The target is a DUF3291 domain-containing protein from Ponticaulis.

Target sequence: MPDYHLAQINIAKFRKSRAHPDNRDFYAAIESVHKAADEHAGFVWRWTEDDMPVAIRQFRNPKITINMTVWESLEALGAFAYRQSNHKTVFARKDDWFEPLPVSVALWWVPAGHLPSIEEGKERLDYLETHGPSERAFTFKERFPAPVSVQR

Starting minibinder sequence: SFLRAIIEFLRALIRALRRAARSKSSSSRRRRRRASSGGFTFSELLSIIAWLEVYLEFFERSENSGDDSGSEEWLEDLEDFLKEALGIFLRQ

In silico complex, binder last:
Amino acid sequence: MPDYHLAQINIAKFRKSRAHPDNRDFYAAIESVHKAADEHAGFVWRWTEDDMPVAIRQFRNPKITINMTVWESLEALGAFAYRQSNHKTVFARKDDWFEPLPVSVALWWVPAGHLPSIEEGKERLDYLETHGPSERAFTFKERFPAPVSVQR
Amino acid sequence: SFLRAIIEFLRALIRALRRAARSKSSSSRRRRRRASSGGFTFSELLSIIAWLEVYLEFFERSENSGDDSGSEEWLEDLEDFLKEALGIFLRQ
Repeated sequence: MPDYHLAQINIAKFRKSRAHPDNRDFYAAIESVHKAADEHAGFVWRWTEDDMPVAIRQFRNPKITINMTVWESLEALGAFAYRQSNHKTVFARKDDWFEPLPVSVALWWVPAGHLPSIEEGKERLDYLETHGPSERAFTFKERFPAPVSVQR
Repeated sequence: SFLRAIIEFLRALIRALRRAARSKSSSSRRRRRRASSGGFTFSELLSIIAWLEVYLEFFERSENSGDDSGSEEWLEDLEDFLKEALGIFLRQ
């Protein structure tokens, strides 16, 4: 029984205002991506608008969009990210809608049953940007294993 | 001035929306089911207020510094935001 789950936050910055018609195809496509992720083996949880005012104040930029999820394992998240056709289609067009960011994805382990706050996710993005990959916050390219339960 | 007019508009709008949010909050325990679809939910009001405060902060910084670089872009974003919020209100 795993003691830890994998948390993931990803942000993107729209080139134009979030309501701009150029972004219509993104909004249409991302709904299918979220549905496919939510139905995927190993999916645990997706952040919703419960904390939206907090998220707005944390990022302080109307062009930033935020997605945050929890998965049973890094392998489950990776299987979705690399195999799922809807995800691949959106990824192929990301430059149509978004400016590049220095850090746009952070991964970290959370105790099973813990659902991260937006403040936690923002902190992990900031930590990754400042310090690079580590056990506190990492990337798909430079991975860190789940913590081992201390036996006592 | 143009920036001053935007700032005062945002302050007045935020005050009005805060009053609306307080009214919905104070009645929530005895609140009947939302029968009519008009207006904003409490959660929507809080999000709208938070967004408007971010815009206000930007324009206040711009006025205080005398640096209005980026103001046109942020104004366009604000206009698009307000159109979207109005669309939600009218569809509800």

All structures and binding effects described here are computed, not measured.

## Mutant 1: positions 47, 50 and 51

With the binder substitutions serine 47 to lysine, alanine 50 to glutamate and tryptophan 51 to tyrosine, predicted association with the target deteriorates. All lie in helix 2, where Ser47 grazes the target, Ala50 rests against target Pro53, Ile56 and Arg57, and Trp51 covers target Ile56, Asn61 and Pro62. New charges may suit this largely nonpolar patch poorly, but the mutant cannot be placed reliably. The starting design remains the incumbent, the best so far.

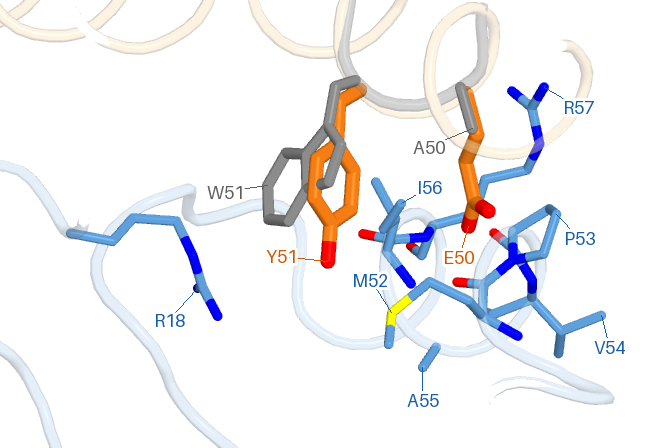
Tryptophan 51 to tyrosine and alanine 50 to glutamate, overlaid on the earlier pose, with old side chains gray, new ones orange and target residues, including Pro53, Ile56 and Arg57, blue. In every panel, a dashed line is a polar contact in that particular model; a bond that most other predictions lack is treated as absent in the text.

## Mutant 2: positions 54, 57 and 77

Given valine 54 to tryptophan, glutamate 57 to aspartate and aspartate 77 to tryptophan, the mutant is expected to fall far short of the incumbent in binding. Binder Val54 and Glu57 originally meet target Arg60, through packing and a salt bridge respectively, while Asp77 in helix 3 touches target Ser17. No dependable pose emerges; the tryptophans may crowd the interface, and the shorter acid may lack reach.

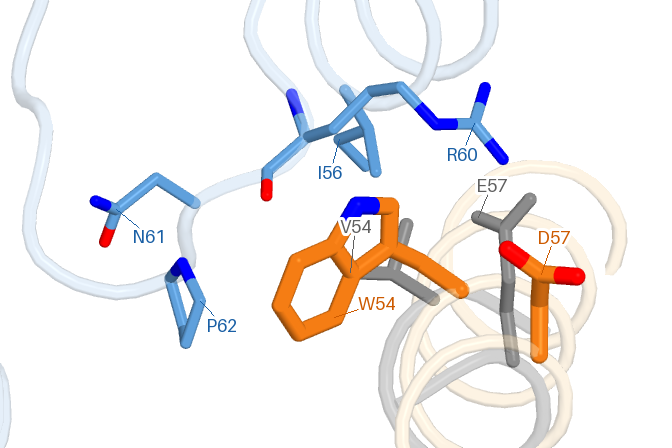
Valine 54 to tryptophan and glutamate 57 to aspartate, overlaid near target Ile56 and Arg60.

## Mutant 3: positions 50, 53 and 73

With alanine 50 to serine, glutamate 53 to phenylalanine and glutamate 73 to aspartate in place, modelled binding is much weaker. The incumbent's Glu53 and Glu73 form salt bridges with target Arg57 and Lys63, respectively. Removing one acid and shortening the other could disrupt both, though the new contacts are uncertain.

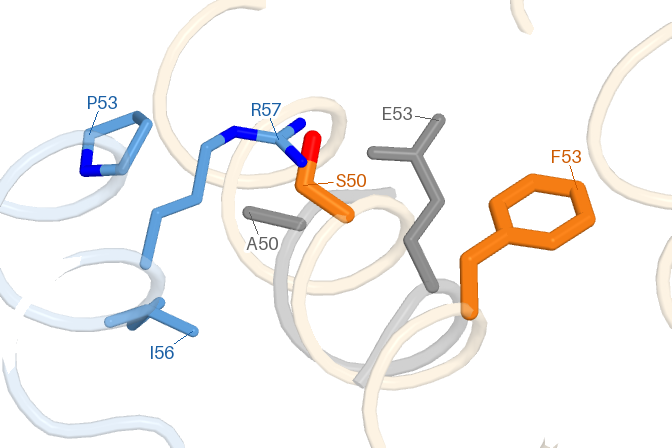
Alanine 50 to serine and glutamate 53 to phenylalanine, overlaid near target Pro53, Ile56 and Arg57.

## Mutant 4: positions 50, 51 and 73

As for alanine 50 to glutamate, tryptophan 51 to tyrosine and glutamate 73 to arginine, this binder is predicted to bind far more loosely. It has no trustworthy pose. One plausible cost is repulsion, since a positive side chain replaces the partner of target Lys63.

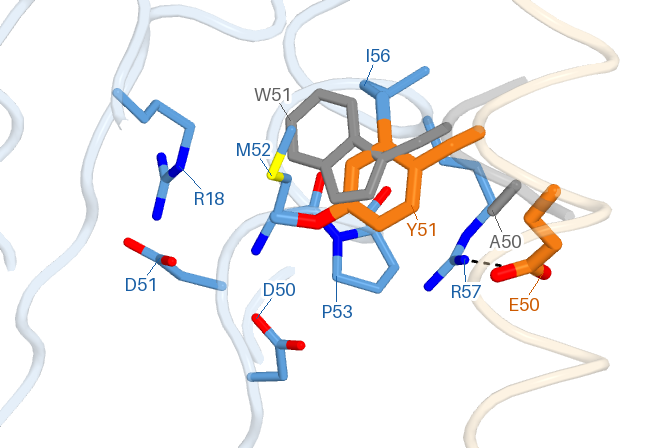
Tryptophan 51 to tyrosine and alanine 50 to glutamate, with target Met52, Pro53 and Ile56.

## Mutant 5: positions 51, 54 and 57

Carrying tryptophan 51 to isoleucine, valine 54 to leucine and glutamate 57 to serine, the binder is expected to attach less firmly. Its placement is unresolved, but it gives up both the ring against target Pro62 and the charge paired with target Arg60, and either loss could matter.

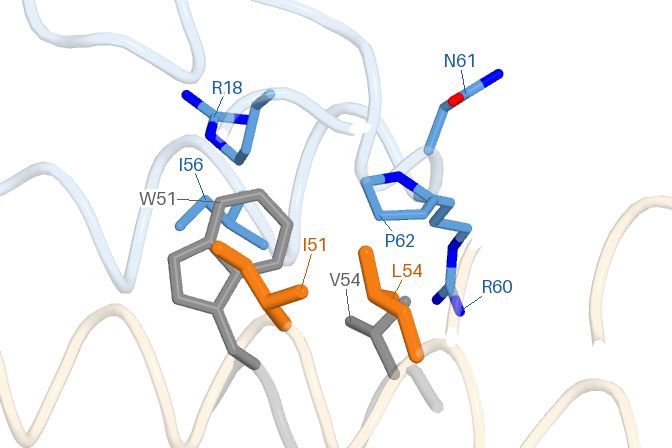
Valine 54 to leucine and tryptophan 51 to isoleucine, with target Ile56, Arg60 and Pro62.

## Mutant 6: positions 47, 51 and 84

With serine 47 to valine, tryptophan 51 to isoleucine and glutamate 84 to valine, predicted association seems to hold. Val47 settles against target Met52 and Pro53, and Val84 against target Ala19, His20 and Pro21, where their predecessors made only glancing contact. Ile51 keeps target Ile56 but trades Asn61 and Pro62 for Arg18.

Meanwhile, binder Glu73 loses its salt bridge to target Lys63, and binder Asp80 leaves target Ser17. Gains and losses may cancel, and the incumbent stays.

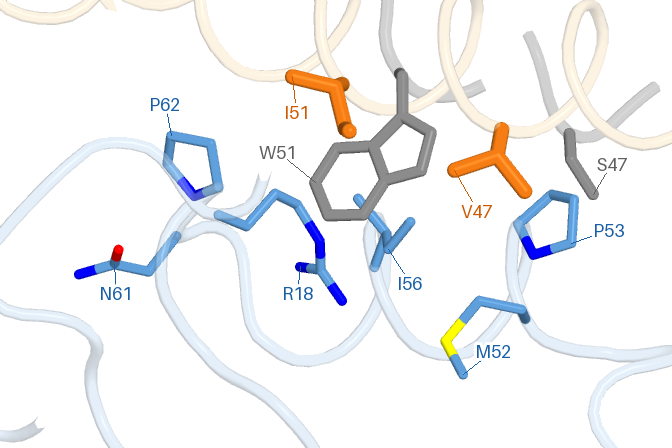
Tryptophan 51 to isoleucine and serine 47 to valine, with target Arg18, Met52, Pro53 and Ile56.

## Mutant 7: position 51

Given tryptophan 51 to tyrosine alone, the mutant is expected to surpass the incumbent in binding. Tyr51 keeps target Ile56 and Pro62, drops Asn61, and adds packing and a hydrogen bond with target Arg18. A smaller ring with a polar tip may suit this mixed surface.

Binder Asp77 also gains target Lys63, and Glu84 gains target Ala19 and Pro21, although Asp80 loses its hydrogen bond to target Ser17. This becomes the incumbent. Mutants 1 and 4 contain the same tyrosine, so their setbacks probably involve its companions.

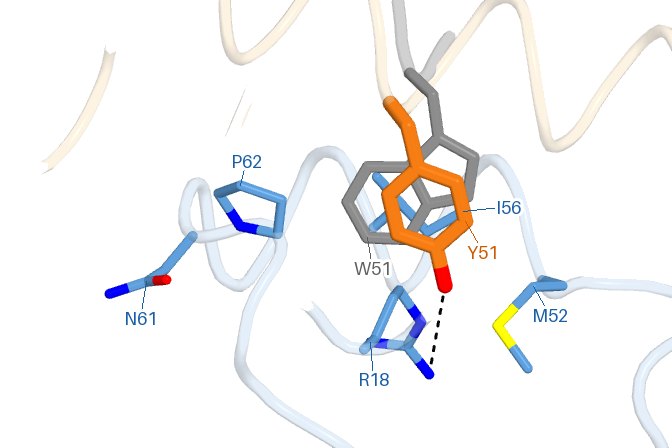
Tryptophan 51 to tyrosine, with target Arg18, Ile56 and Pro62.

## Mutant 8: positions 57, 73 and 84

With glutamate 57 to tyrosine, glutamate 73 to arginine and glutamate 84 to aspartate in place, computed binding is far weaker than the incumbent's. The acids paired with target Arg60 and Lys63 disappear, and the one beside target Ala19 and Pro21 shortens. Lost charge pairing is a reasonable guess, with no reliable pose to confirm it.

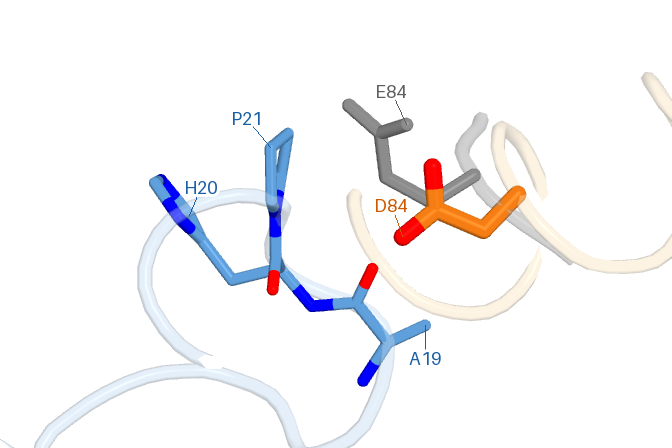
Glutamate 84 to aspartate, overlaid near target Ala19, His20 and Pro21.

## Mutant 9: positions 3, 61 and 77

For leucine 3 to isoleucine, arginine 61 to glutamate and aspartate 77 to alanine, the prediction is tighter binding. In helix 2, Arg61 holds a like charge near target Arg60, whereas Glu61 forms a salt bridge with it. Position 77 trades target Ser17 and Lys63 for Pro62, a natural partner for a methyl group. Position 3, in helix 1, has no lasting target contact either way.

The binder shifts: Tyr51 leaves target Arg18 for Met52 and Pro53, Val54 gains target Pro53, and Ala50 loses target Ile56. Turning repulsion into attraction probably helps, but is not tested alone. All three substitutions carry forward.

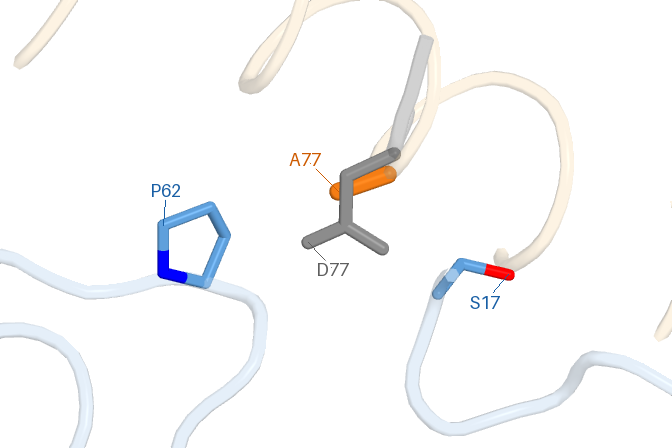
Aspartate 77 to alanine, with target Ser17 and Pro62 and the old binder overlaid on the new pose.

## Mutant 10: position 55

Carrying tyrosine 55 to leucine, the binder is predicted to attach much less firmly. Tyr55, in helix 2, only brushes target Pro62, yet the mutant has no convincing pose. So light a contact does not explain the loss.

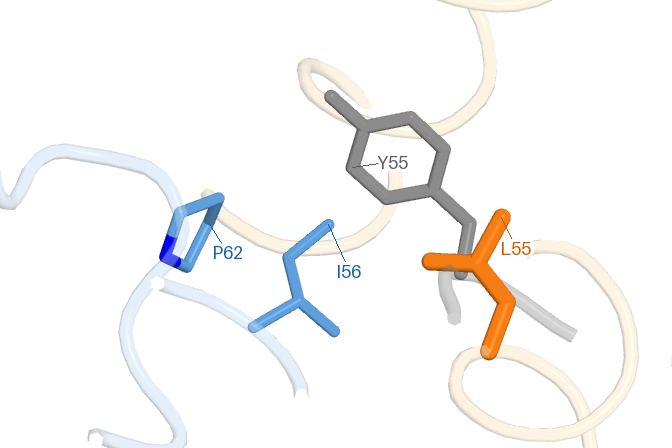
Tyrosine 55 to leucine, with target Ile56 and Pro62.

## Mutant 11: positions 43, 47 and 84

With serine 43 to arginine, serine 47 to isoleucine and glutamate 84 to alanine, modelled association improves. Neither helix 2 serine engages the target consistently. Now Arg43 forms a salt bridge with target Asp50, which Ile47 also grazes, while Ala84 retains only a faint contact with target Ala19. The added charge pair may be responsible, though its share cannot be separated. This mutant becomes the incumbent.

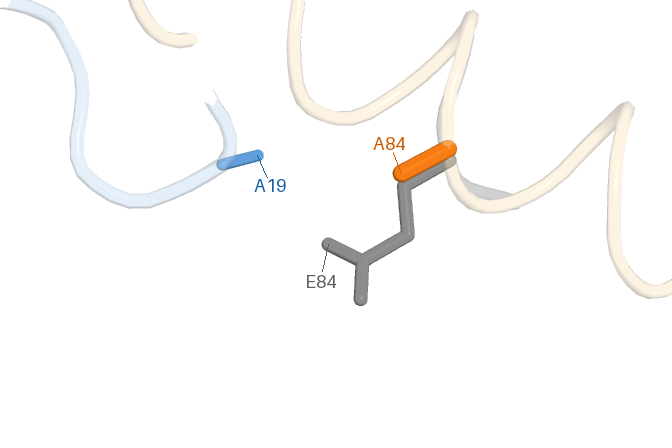
Glutamate 84 to alanine, with target Ala19.

## Mutant 12: position 23

Given serine 23 to alanine, the mutant is expected to fall far below the incumbent in binding. Neither side chain at this helix 1 position keeps contact with the target. Binder Glu73 loses its packing against target Pro62, but that hardly explains so large a drop.

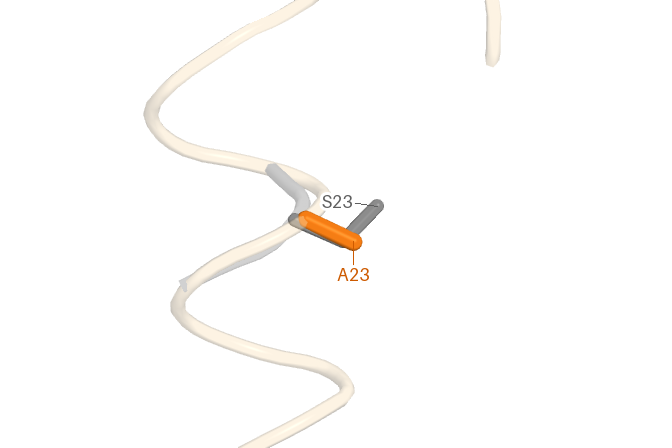
Serine 23 to alanine in overlay, with no target residue close enough to draw.

## Mutant 13: positions 51, 54 and 57

With tyrosine 51 to phenylalanine, valine 54 to tryptophan and glutamate 57 to tryptophan in place, predicted binding is much weaker. The incumbent's Tyr51 and Val54 share target Pro53 and Ile56, and Val54 also meets target Arg57, which Glu57 only skims. Two bulky rings may not fit here, though the mutant's geometry is uncertain.

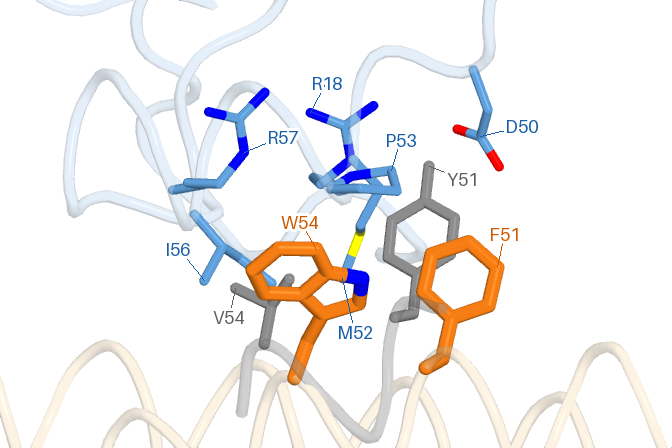
Valine 54 to tryptophan and tyrosine 51 to phenylalanine, with target Pro53, Ile56 and Arg57.

## Mutant 14: positions 51, 55 and 73

For tyrosine 51 to tryptophan, tyrosine 55 to serine and glutamate 73 to aspartate, the prediction is far looser binding. Trp51 returns to target Ile56, Asn61 and Pro62, while Ser55 loses touch with the target. Glu73 bridges target Lys13 and Lys63, but Asp73 scarcely reaches the latter.

The pose shifts, adding packing at binder positions 47 and 50 but breaking the Glu61 bridge to target Arg60. Val54 also loses target Pro53, and Trp74 loses target Ile56. These losses plausibly outweigh the gains.

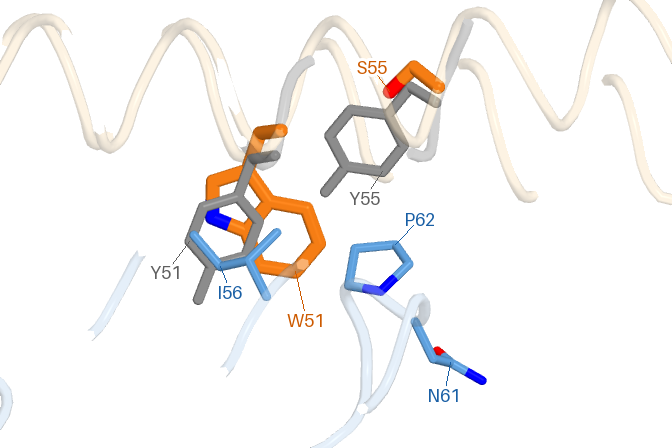
Tyrosine 51 to tryptophan and tyrosine 55 to serine in overlay, with target Ile56, Asn61 and Pro62.

## Mutant 15: position 32

Carrying arginine 32 to serine, the binder is expected to attach far less firmly. Arg32 lies in a binder loop without persistent target contact, and the mutant cannot be positioned with confidence. The contacts offer no explanation.

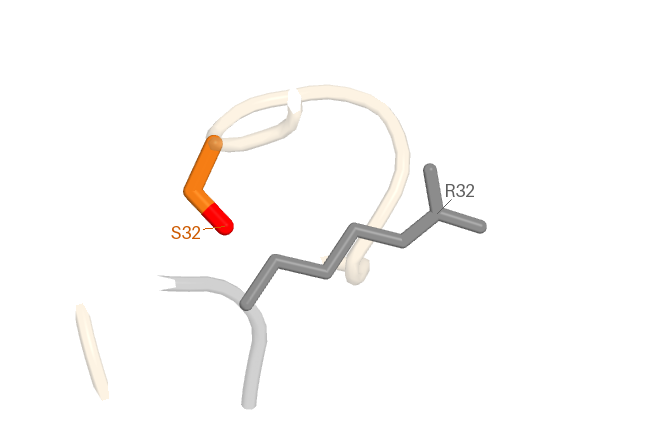
Arginine 32 to serine in overlay, with no target residue close enough to draw.

## What the predictions favor

The best design is mutant 11, predicted to bind far better than the start, with a confidently modelled interface. It carries Ile3, Arg43, Ile47, Tyr51, Glu61, Ala77 and Ala84.

Final sequence: SFIRAIIEFLRALIRALRRAARSKSSSSRRRRRRASSGGFTFRELLIIIAYLEVYLEFFEESENSGDDSGSEEWLEALEDFLKAALGIFLRQ

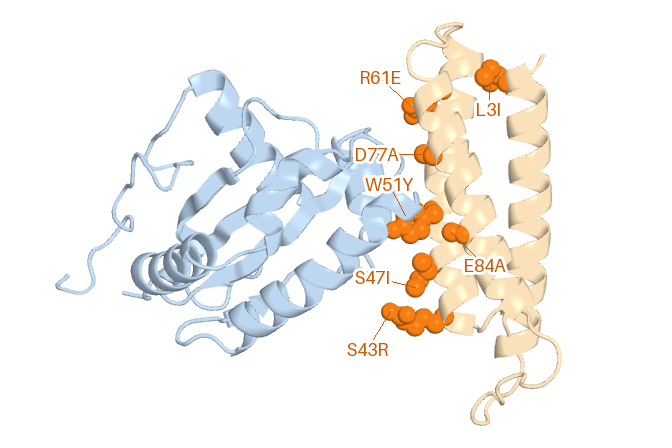
The final complex, with the target pale blue, the binder pale orange and side chains that differ from the start as orange spheres.

The predictions favor a largely nonpolar center over target Pro53, Ile56 and Pro62. The binder supplies compact side chains at 50, 54 and 77 and aromatic ones at 51 and 74, with tyrosine preferred to tryptophan at 51 in a direct comparison. Around this center, they favor complementary polar partners: binder Arg43 for target Asp50, Glu61 for target Arg60, Glu73 for target Lys13 and Lys63, and Asp80 hydrogen-bonded to target Ser17.

They disfavor glutamate at binder position 50, tryptophan at 54, and aspartate or arginine at 73, although each appears only alongside other substitutions. They also favor keeping binder Ser23, Arg32 and Tyr55, where single substitutions sharply weaken predicted binding despite little or no contact with the target.